Fitting a nanobody to a glutathione S-transferase surface

How does a small protein grip a surface where greasy side chains lie among charged ones? Covering nonpolar groups can reward binding, but any polar group covered along with them gives up water and needs a new partner. That is the problem posed by this site on a glutathione S-transferase domain protein from Rhodobacterales.

The target sequence is: MTAPDARLTVIQRPLSGNCWKVRLCLAEVQRPYRTVAPEDLPEAAFSRFSRRRRIPVLLEEGRPPLEESAAILLRLARGTDLLPERFGDVVLSWLIWDQAELSKPLALPRHYARTGQSGARAEEIARLRQEAHAGLAFLDGWLSARDWLAGDGFTVADLGLHCYVALAGEGGTDIAPYPAVRAWLDRIRARPRWQPLTA

The starting binder, a nanobody, is: QVQLQESGGGLVQAGGSLRLSCAASGNLSTFVLVGWYRQAPGKEREFVAAILSNGVAAYADSVKGRFTISRDNAKNTVYLQMNSLKPEDTAVYYCASDSRKYWGQGTQVTVSS

In silico complex, binder last:
């Protein structure tokens, strides 16, 4: 995936779920890119590229740095079947819902587990798991009658939302109760260019 | 394996210009990032500018708008064009590669009032 003369650079870490979304999108649209860890950048340079010192960040000469994984997905998918014009607002609606309702309750317990904070954060994790289960139950109901979130095909809505759902177990959220969600994950993983978190 | 060598320093009056060069002994494209740093007497080394392999650049606030970093892959060289120089830009300027693992010996820039 690394191409020394690629026009795109992504500031990212391999184990980040939000960075995984961007790598999967780049694989789907077959665009070459390079990666750099935030630790390999001077702190002042990273601060110029990321207002909140967060990853992923997409860099291309002649364009301002682009933050927010959902915004990066939209940029990369523009003009492709992953962002069909007819369903563009519906795709955006799902990405906003994900940011507001689903991803944080899934991502934060995973982050706390990976950084040894689960004991100190037990009450917060319990709340976040309740929120995650509510979001997953809604998602399961929606997918019980549909193969994909928006319209008739796979879009960046599916690509974006599935990443932290697939990682839910690492944060202690069990998705066994959600058969339509599990079937949806299986459909996404069967895509030719799909890659696991650690590819 | 790849060595970096700075050149182009000197004495210049305030308001003047200098162009520093950072020549790589190997293939420059193998570095994701090359940066310029500076150290004034009695101060810690500080970031000045960096350029990524795709041409994207970043600058310290103190030099933004006055300095321009660029790269020429054919010549295996990164440049720092320094315009509108001020006495506070006086320092030894160093070039460094990815993760600041390799540093050159530095080139002195002195800006007189």

Numbering runs sequentially along each chain, with no antibody scheme. All structures and outcomes here are computational estimates, and none has been measured.

The binder's CDR1 loop meets target Arg34, Val36 and Pro42. CDR2 lies across Arg7, Thr9, Phe49 and Leu59 to Glu61, while CDR3 reaches Asp40. The framework also rests on Pro42, and its Asp61 forms a salt bridge with target Arg48. Substitutions are always in the binder, and each variant is compared with the current lead, initially this starting design.

What happens with Arg100→Gly in CDR3? Predicted affinity falls. The arginine only grazes target Glu39, Leu41, Pro42 and Glu43, yet without it the binder cannot be placed reliably. Attraction to the glutamates may matter, although such light contacts leave the cause uncertain.

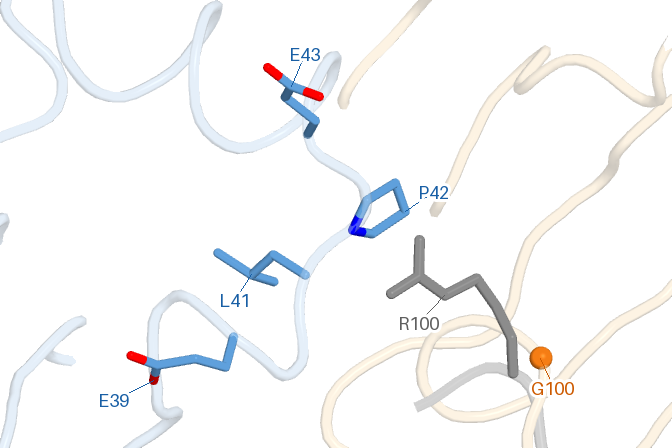
Arg100→Gly is laid onto the earlier pose near target Glu39, Leu41, Pro42 and Glu43, with the old side chain gray, the new orange and the target blue, as in all close-ups. The close-ups each come from a single predicted structure, whose polar contacts are dashed; the text follows the consensus of the predictions, so the two can differ.

How does Asn54→Asp fare in CDR2? It is a large predicted loss. Asparagine rests against target Arg7 and hydrogen-bonds to Thr9 and the backbones of Arg7 and Leu59, whereas the variant has no dependable docking position. Aspartate has nearly the same shape, but it probably suffers from losing the amide donor and bringing negative charge near Glu60 and Glu61.

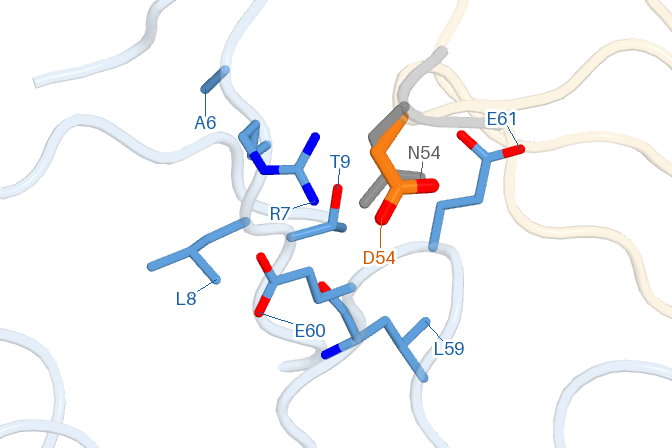
Asn54→Asp is laid onto the earlier pose by target Arg7, Thr9 and Leu59.

And Gly55→Gln, next door? This is computed to be favorable, and it becomes the current lead. Glycine hardly reaches target Glu61, while glutamine lies against it, plausibly adding contact without charge repulsion. Binder Leu33 also gains contact with target Leu41, and binder Leu52 with Thr9.

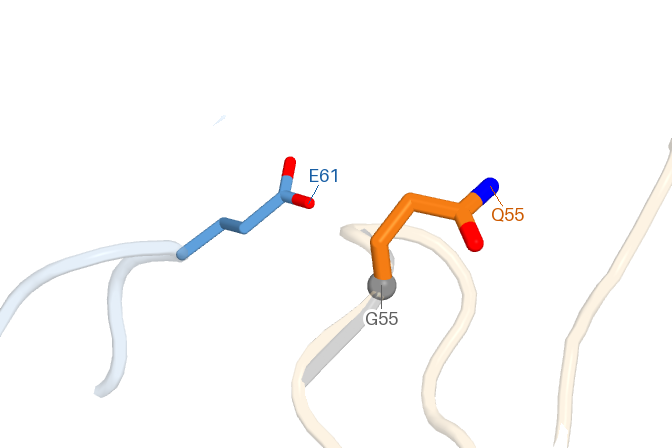
Gly55→Gln is shown beside target Glu61.

What does Asn54→Pro do? The variant is far less likely to bind, by the model, and no clear arrangement emerges. Proline cannot reproduce the hydrogen bonds to target Arg7, Thr9 and Leu59, and its ring may also strain the loop.

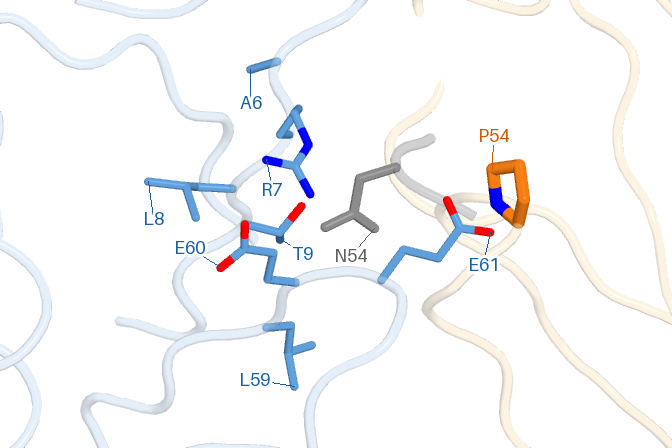
Asn54→Pro is laid onto the earlier pose by target Arg7, Thr9 and Leu59.

Does Ala57→Thr in CDR2 make a difference? Predicted affinity is essentially unchanged, so the lead stays. Either side chain merely brushes target Phe49, suggesting room for both. Binder Val32 loses contact with target Arg34, and binder Val56 with Glu61, at no apparent cost.

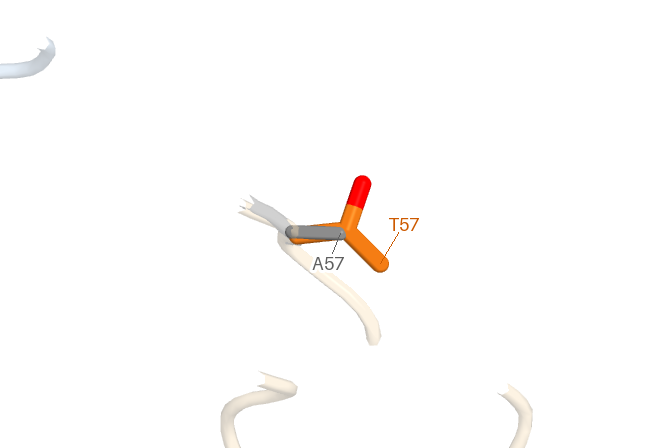
Ala57→Thr is shown, with no target residue close enough to draw.

What about Thr30→Asp in CDR1? It is computed to be neutral and is not kept. Both residues hydrogen-bond to target Arg34 through their backbone, which may explain why the side chain matters little. No salt bridge appears, and binder Leu52 slips off target Thr9.

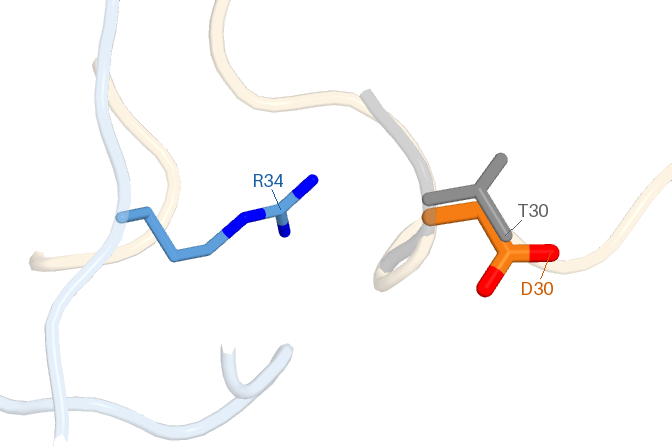
Thr30→Asp is shown beside target Arg34.

What follows from Ala58→Ser in CDR2? Predicted affinity falls sharply. The alanine nestles against target Ala45, Arg48 and Phe49, and with serine the model finds no convincing complex. The likely lesson is that a hydroxyl is costly in a snug, largely nonpolar spot.

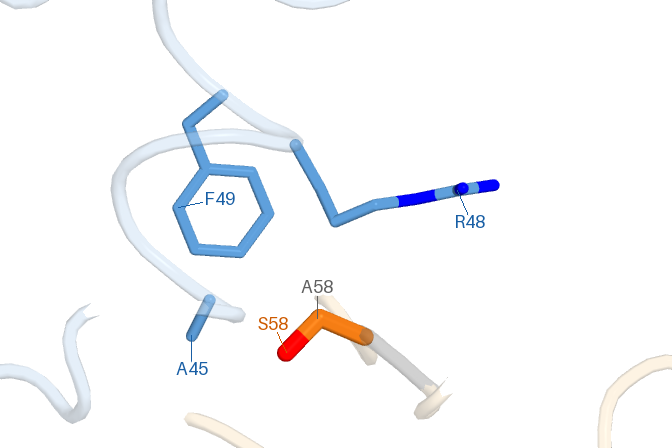
Ala58→Ser is laid onto the earlier pose against target Ala45, Arg48 and Phe49.

How does Asn54→Ser compare? It is expected to be a weaker binder. Serine touches target Glu60 but gives up the hydrogen bonds to Arg7, Thr9 and Leu59, presumably being too short to span them. Binder Val56 also leaves target Leu59, while binder Leu52 gains Phe49.

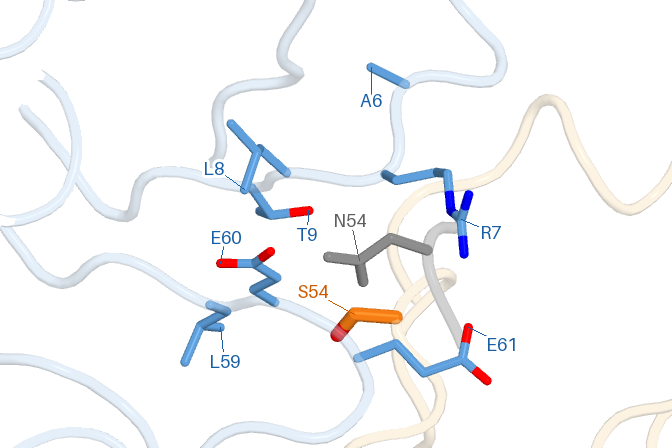
Asn54→Ser is shown among target Arg7, Thr9, Leu59 and Glu60.

What if Phe31→Tyr, Asn54→Trp and Arg100→Val come together? The combination is computed to be strongly unfavorable, with no trustworthy placement. In the lead, binder Phe31 skims target Arg34 and binder Arg100 skims Glu39 to Pro42. Replacing the well-connected Asn54 with a bulky ring is the natural suspect, but this variant cannot assign blame.

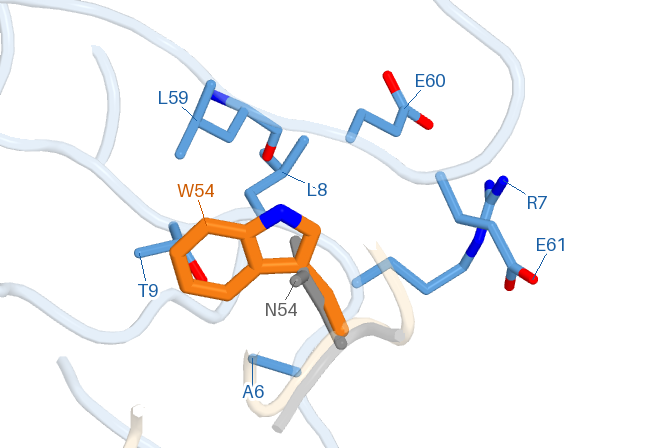
Asn54→Trp is laid onto the earlier pose by target Arg7, Thr9 and Leu59.

Where does Asp98→Gly in CDR3 take us? To a predicted gain, and a new current lead. The aspartate has no consistent target contact, and glycine only just reaches target Asp40. Contacts explain little here, but removing a negative charge near Asp40 or freeing the loop could help.

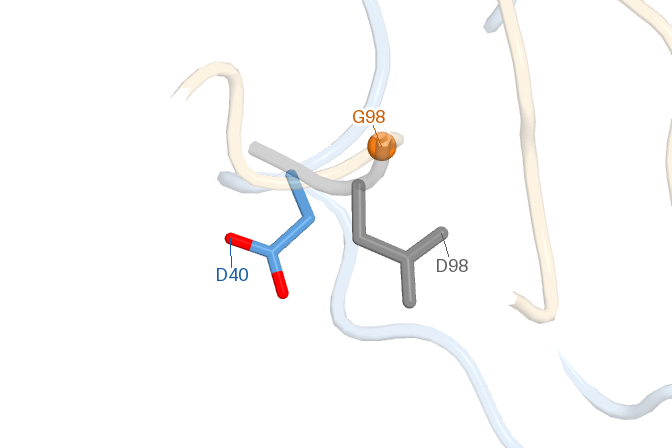
Asp98→Gly is shown near target Asp40.

What comes of Val32→Ile in CDR1? Predicted affinity holds level, and valine stays. Isoleucine keeps the contact with target Arg34 and adds Val36. Elsewhere the binder gains contacts with target Pro42 and Phe49 and a hydrogen bond to Arg34, but gives up some with Thr9 and Glu61, so the changes may cancel.

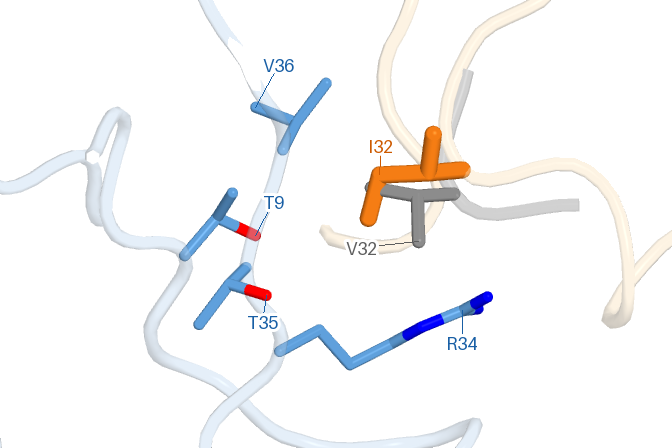
Val32→Ile is shown by target Thr9, Arg34, Thr35 and Val36.

How do Ser29→Gly, Val32→Ala and Gly98→Leu act together? They bring a large predicted loss, and the binding position becomes uncertain. In the lead, Ser29 makes a backbone hydrogen bond to target Arg34, Val32 leans on that arginine, and Gly98 sits near target Asp40. A looser CDR1 or a crowded CDR3 could be responsible, and we cannot separate them.

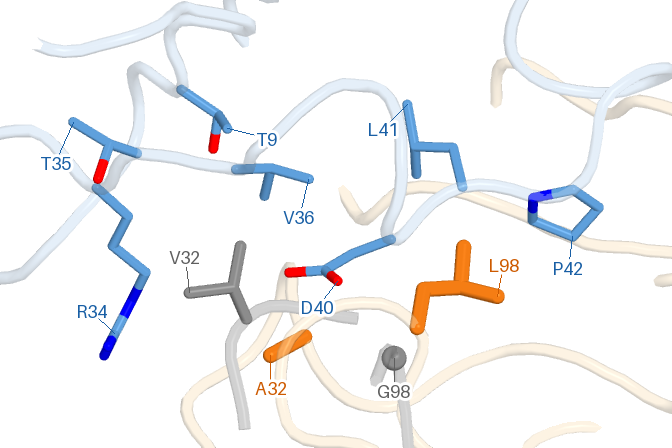
Gly98→Leu and Val32→Ala are shown with target Arg34, Val36, Asp40 and Leu41.

What is the effect of Ser53→Phe in CDR2? The variant is expected to be a much weaker binder. Serine lies lightly by target Pro4 and Arg34, while the ring presses on Arg7 and Thr9. Binder Leu52 trades Thr9 for Phe49, and framework Tyr37 and Phe47 lose target Pro42 and Ala45, respectively. The bulk may be shifting the whole binder.

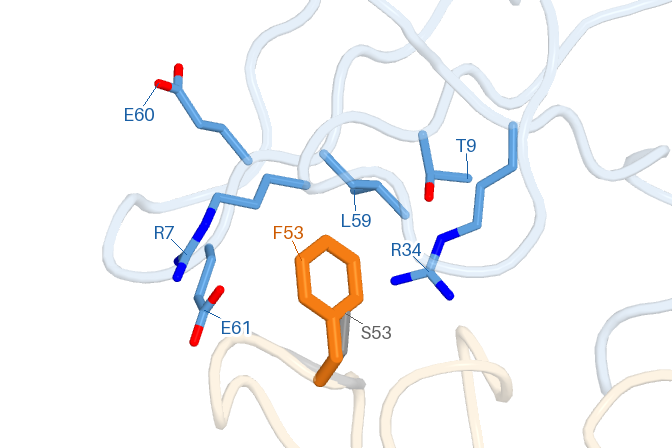
Ser53→Phe is shown by target Arg7, Thr9 and Arg34, with the old binder laid onto the new pose.

And Leu33→Val in CDR1? Predicted affinity rises, and this becomes the current lead. Leucine contacts target Leu41, whereas valine meets both Leu41 and Val36, so the shorter branched shape seems to fit better. Binder Ser29 and Ala50 gain target Pro4 and Pro42, respectively. The Tyr37 and Phe47 contacts with Pro42 and Ala45 disappear here too, as does Thr30's hydrogen bond, so losing those framework contacts need not be harmful.

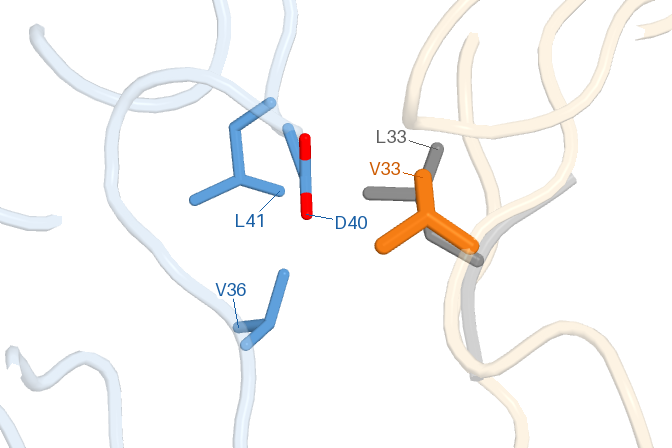
Leu33→Val is shown with target Val36, Asp40 and Leu41.

What do Phe31→Ile, Ala57→Thr and Arg100→Gly do as a group? The variant is more likely to bind, by the model, and all three carry forward. Positions 31 and 57 still only brush target Arg34 and Phe49, and position 100 loses a hydrogen bond to the Glu39 backbone. Binder Thr30 regains its hydrogen bond to Arg34, Val32 meets Val36, and Tyr37 returns to Pro42, while the new Ser29 and Ala50 contacts vanish. No single substitution earns the credit. Arg100→Gly alone was a predicted loss earlier, so its effect apparently depends on its surroundings.

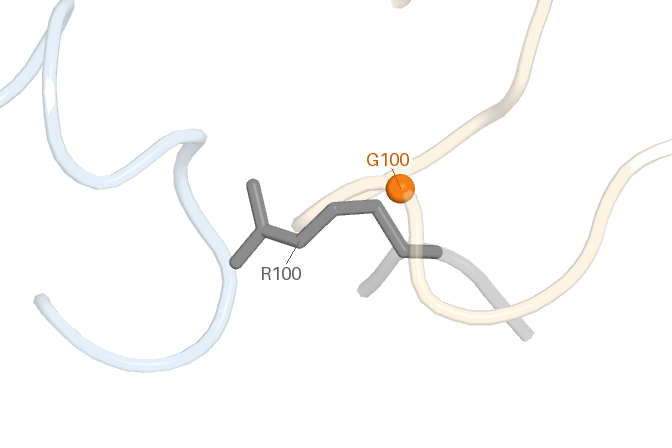
Arg100→Gly is shown with the old binder laid onto the new pose and no target residue close enough to draw.

How does Ser99→Ile in CDR3 turn out? It is computed to be unfavorable. Serine rests against target Asp40, and their backbones share a hydrogen bond. Isoleucine touches Asp40 and Leu41 but loses that bond, and binder Thr30 loses its bond to Arg34. A bulky nonpolar group may sit poorly beside the acid.

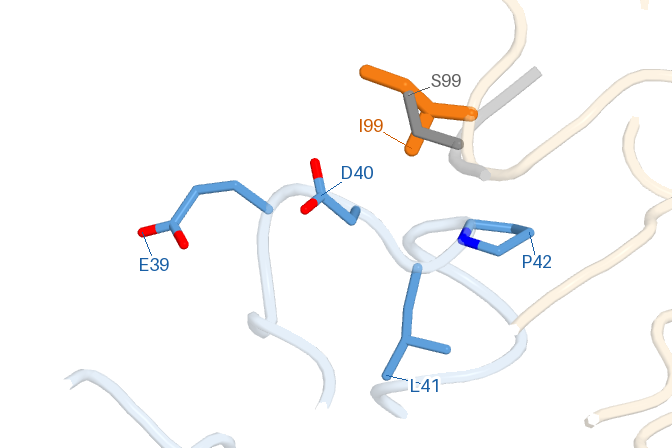
Ser99→Ile is shown by target Glu39, Asp40, Leu41 and Pro42.

And Ser99→Ala? Predicted affinity hardly moves, and serine stays. Alanine makes only glancing contact with target Asp40, and the same hydrogen bonds disappear. Isoleucine's penalty therefore probably reflects its bulk more than the missing bonds.

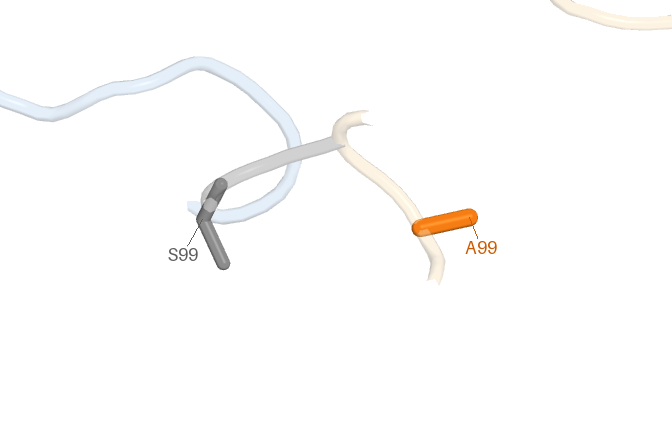
Ser99→Ala is shown with the old binder laid onto the new pose and no target residue close enough to draw.

The best design overall carries Phe31→Ile, Leu33→Val, Gly55→Gln, Ala57→Thr, Asp98→Gly and Arg100→Gly. It is expected to be a much stronger binder than the start, and its interface is modelled with confidence.

Its sequence is: QVQLQESGGGLVQAGGSLRLSCAASGNLSTIVVVGWYRQAPGKEREFVAAILSNQVTAYADSVKGRFTISRDNAKNTVYLQMNSLKPEDTAVYYCASGSGKYWGQGTQVTVSS

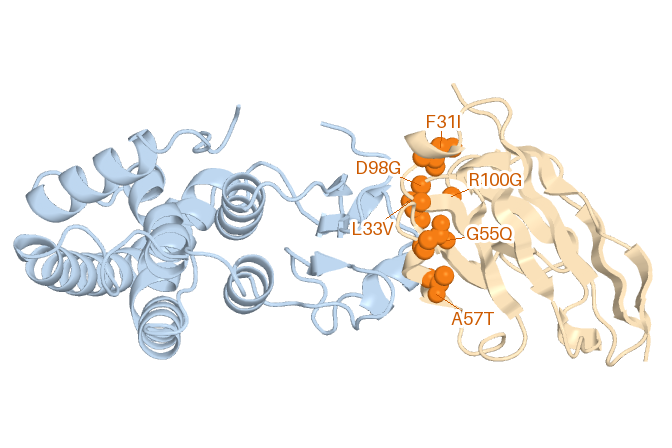
The final complex is shown with the target pale blue, the binder pale orange and the side chains that differ from the start as orange spheres.

So what does this target want? The predictions favor a closely fitted CDR2, with Asn54 offering its amide to target Arg7, Thr9 and Leu59, Ala58 tucked against Ala45 and Phe49, and Gln55 alongside Glu61. Binder Leu52 and Val56 cover Phe49 and the framework holds Pro42 and Arg48, though these binder positions were not varied. In CDR1, the predictions favor valine at 33 against target Leu41 and valine or isoleucine at 32, with the backbone engaging Arg34. Near target Asp40, they favor small uncharged residues, glycine at 98 and serine or alanine at 99. They argue against replacing Asn54, putting a hydroxyl at 58, or adding bulk at 53 or 99, even when that bulk makes new contacts.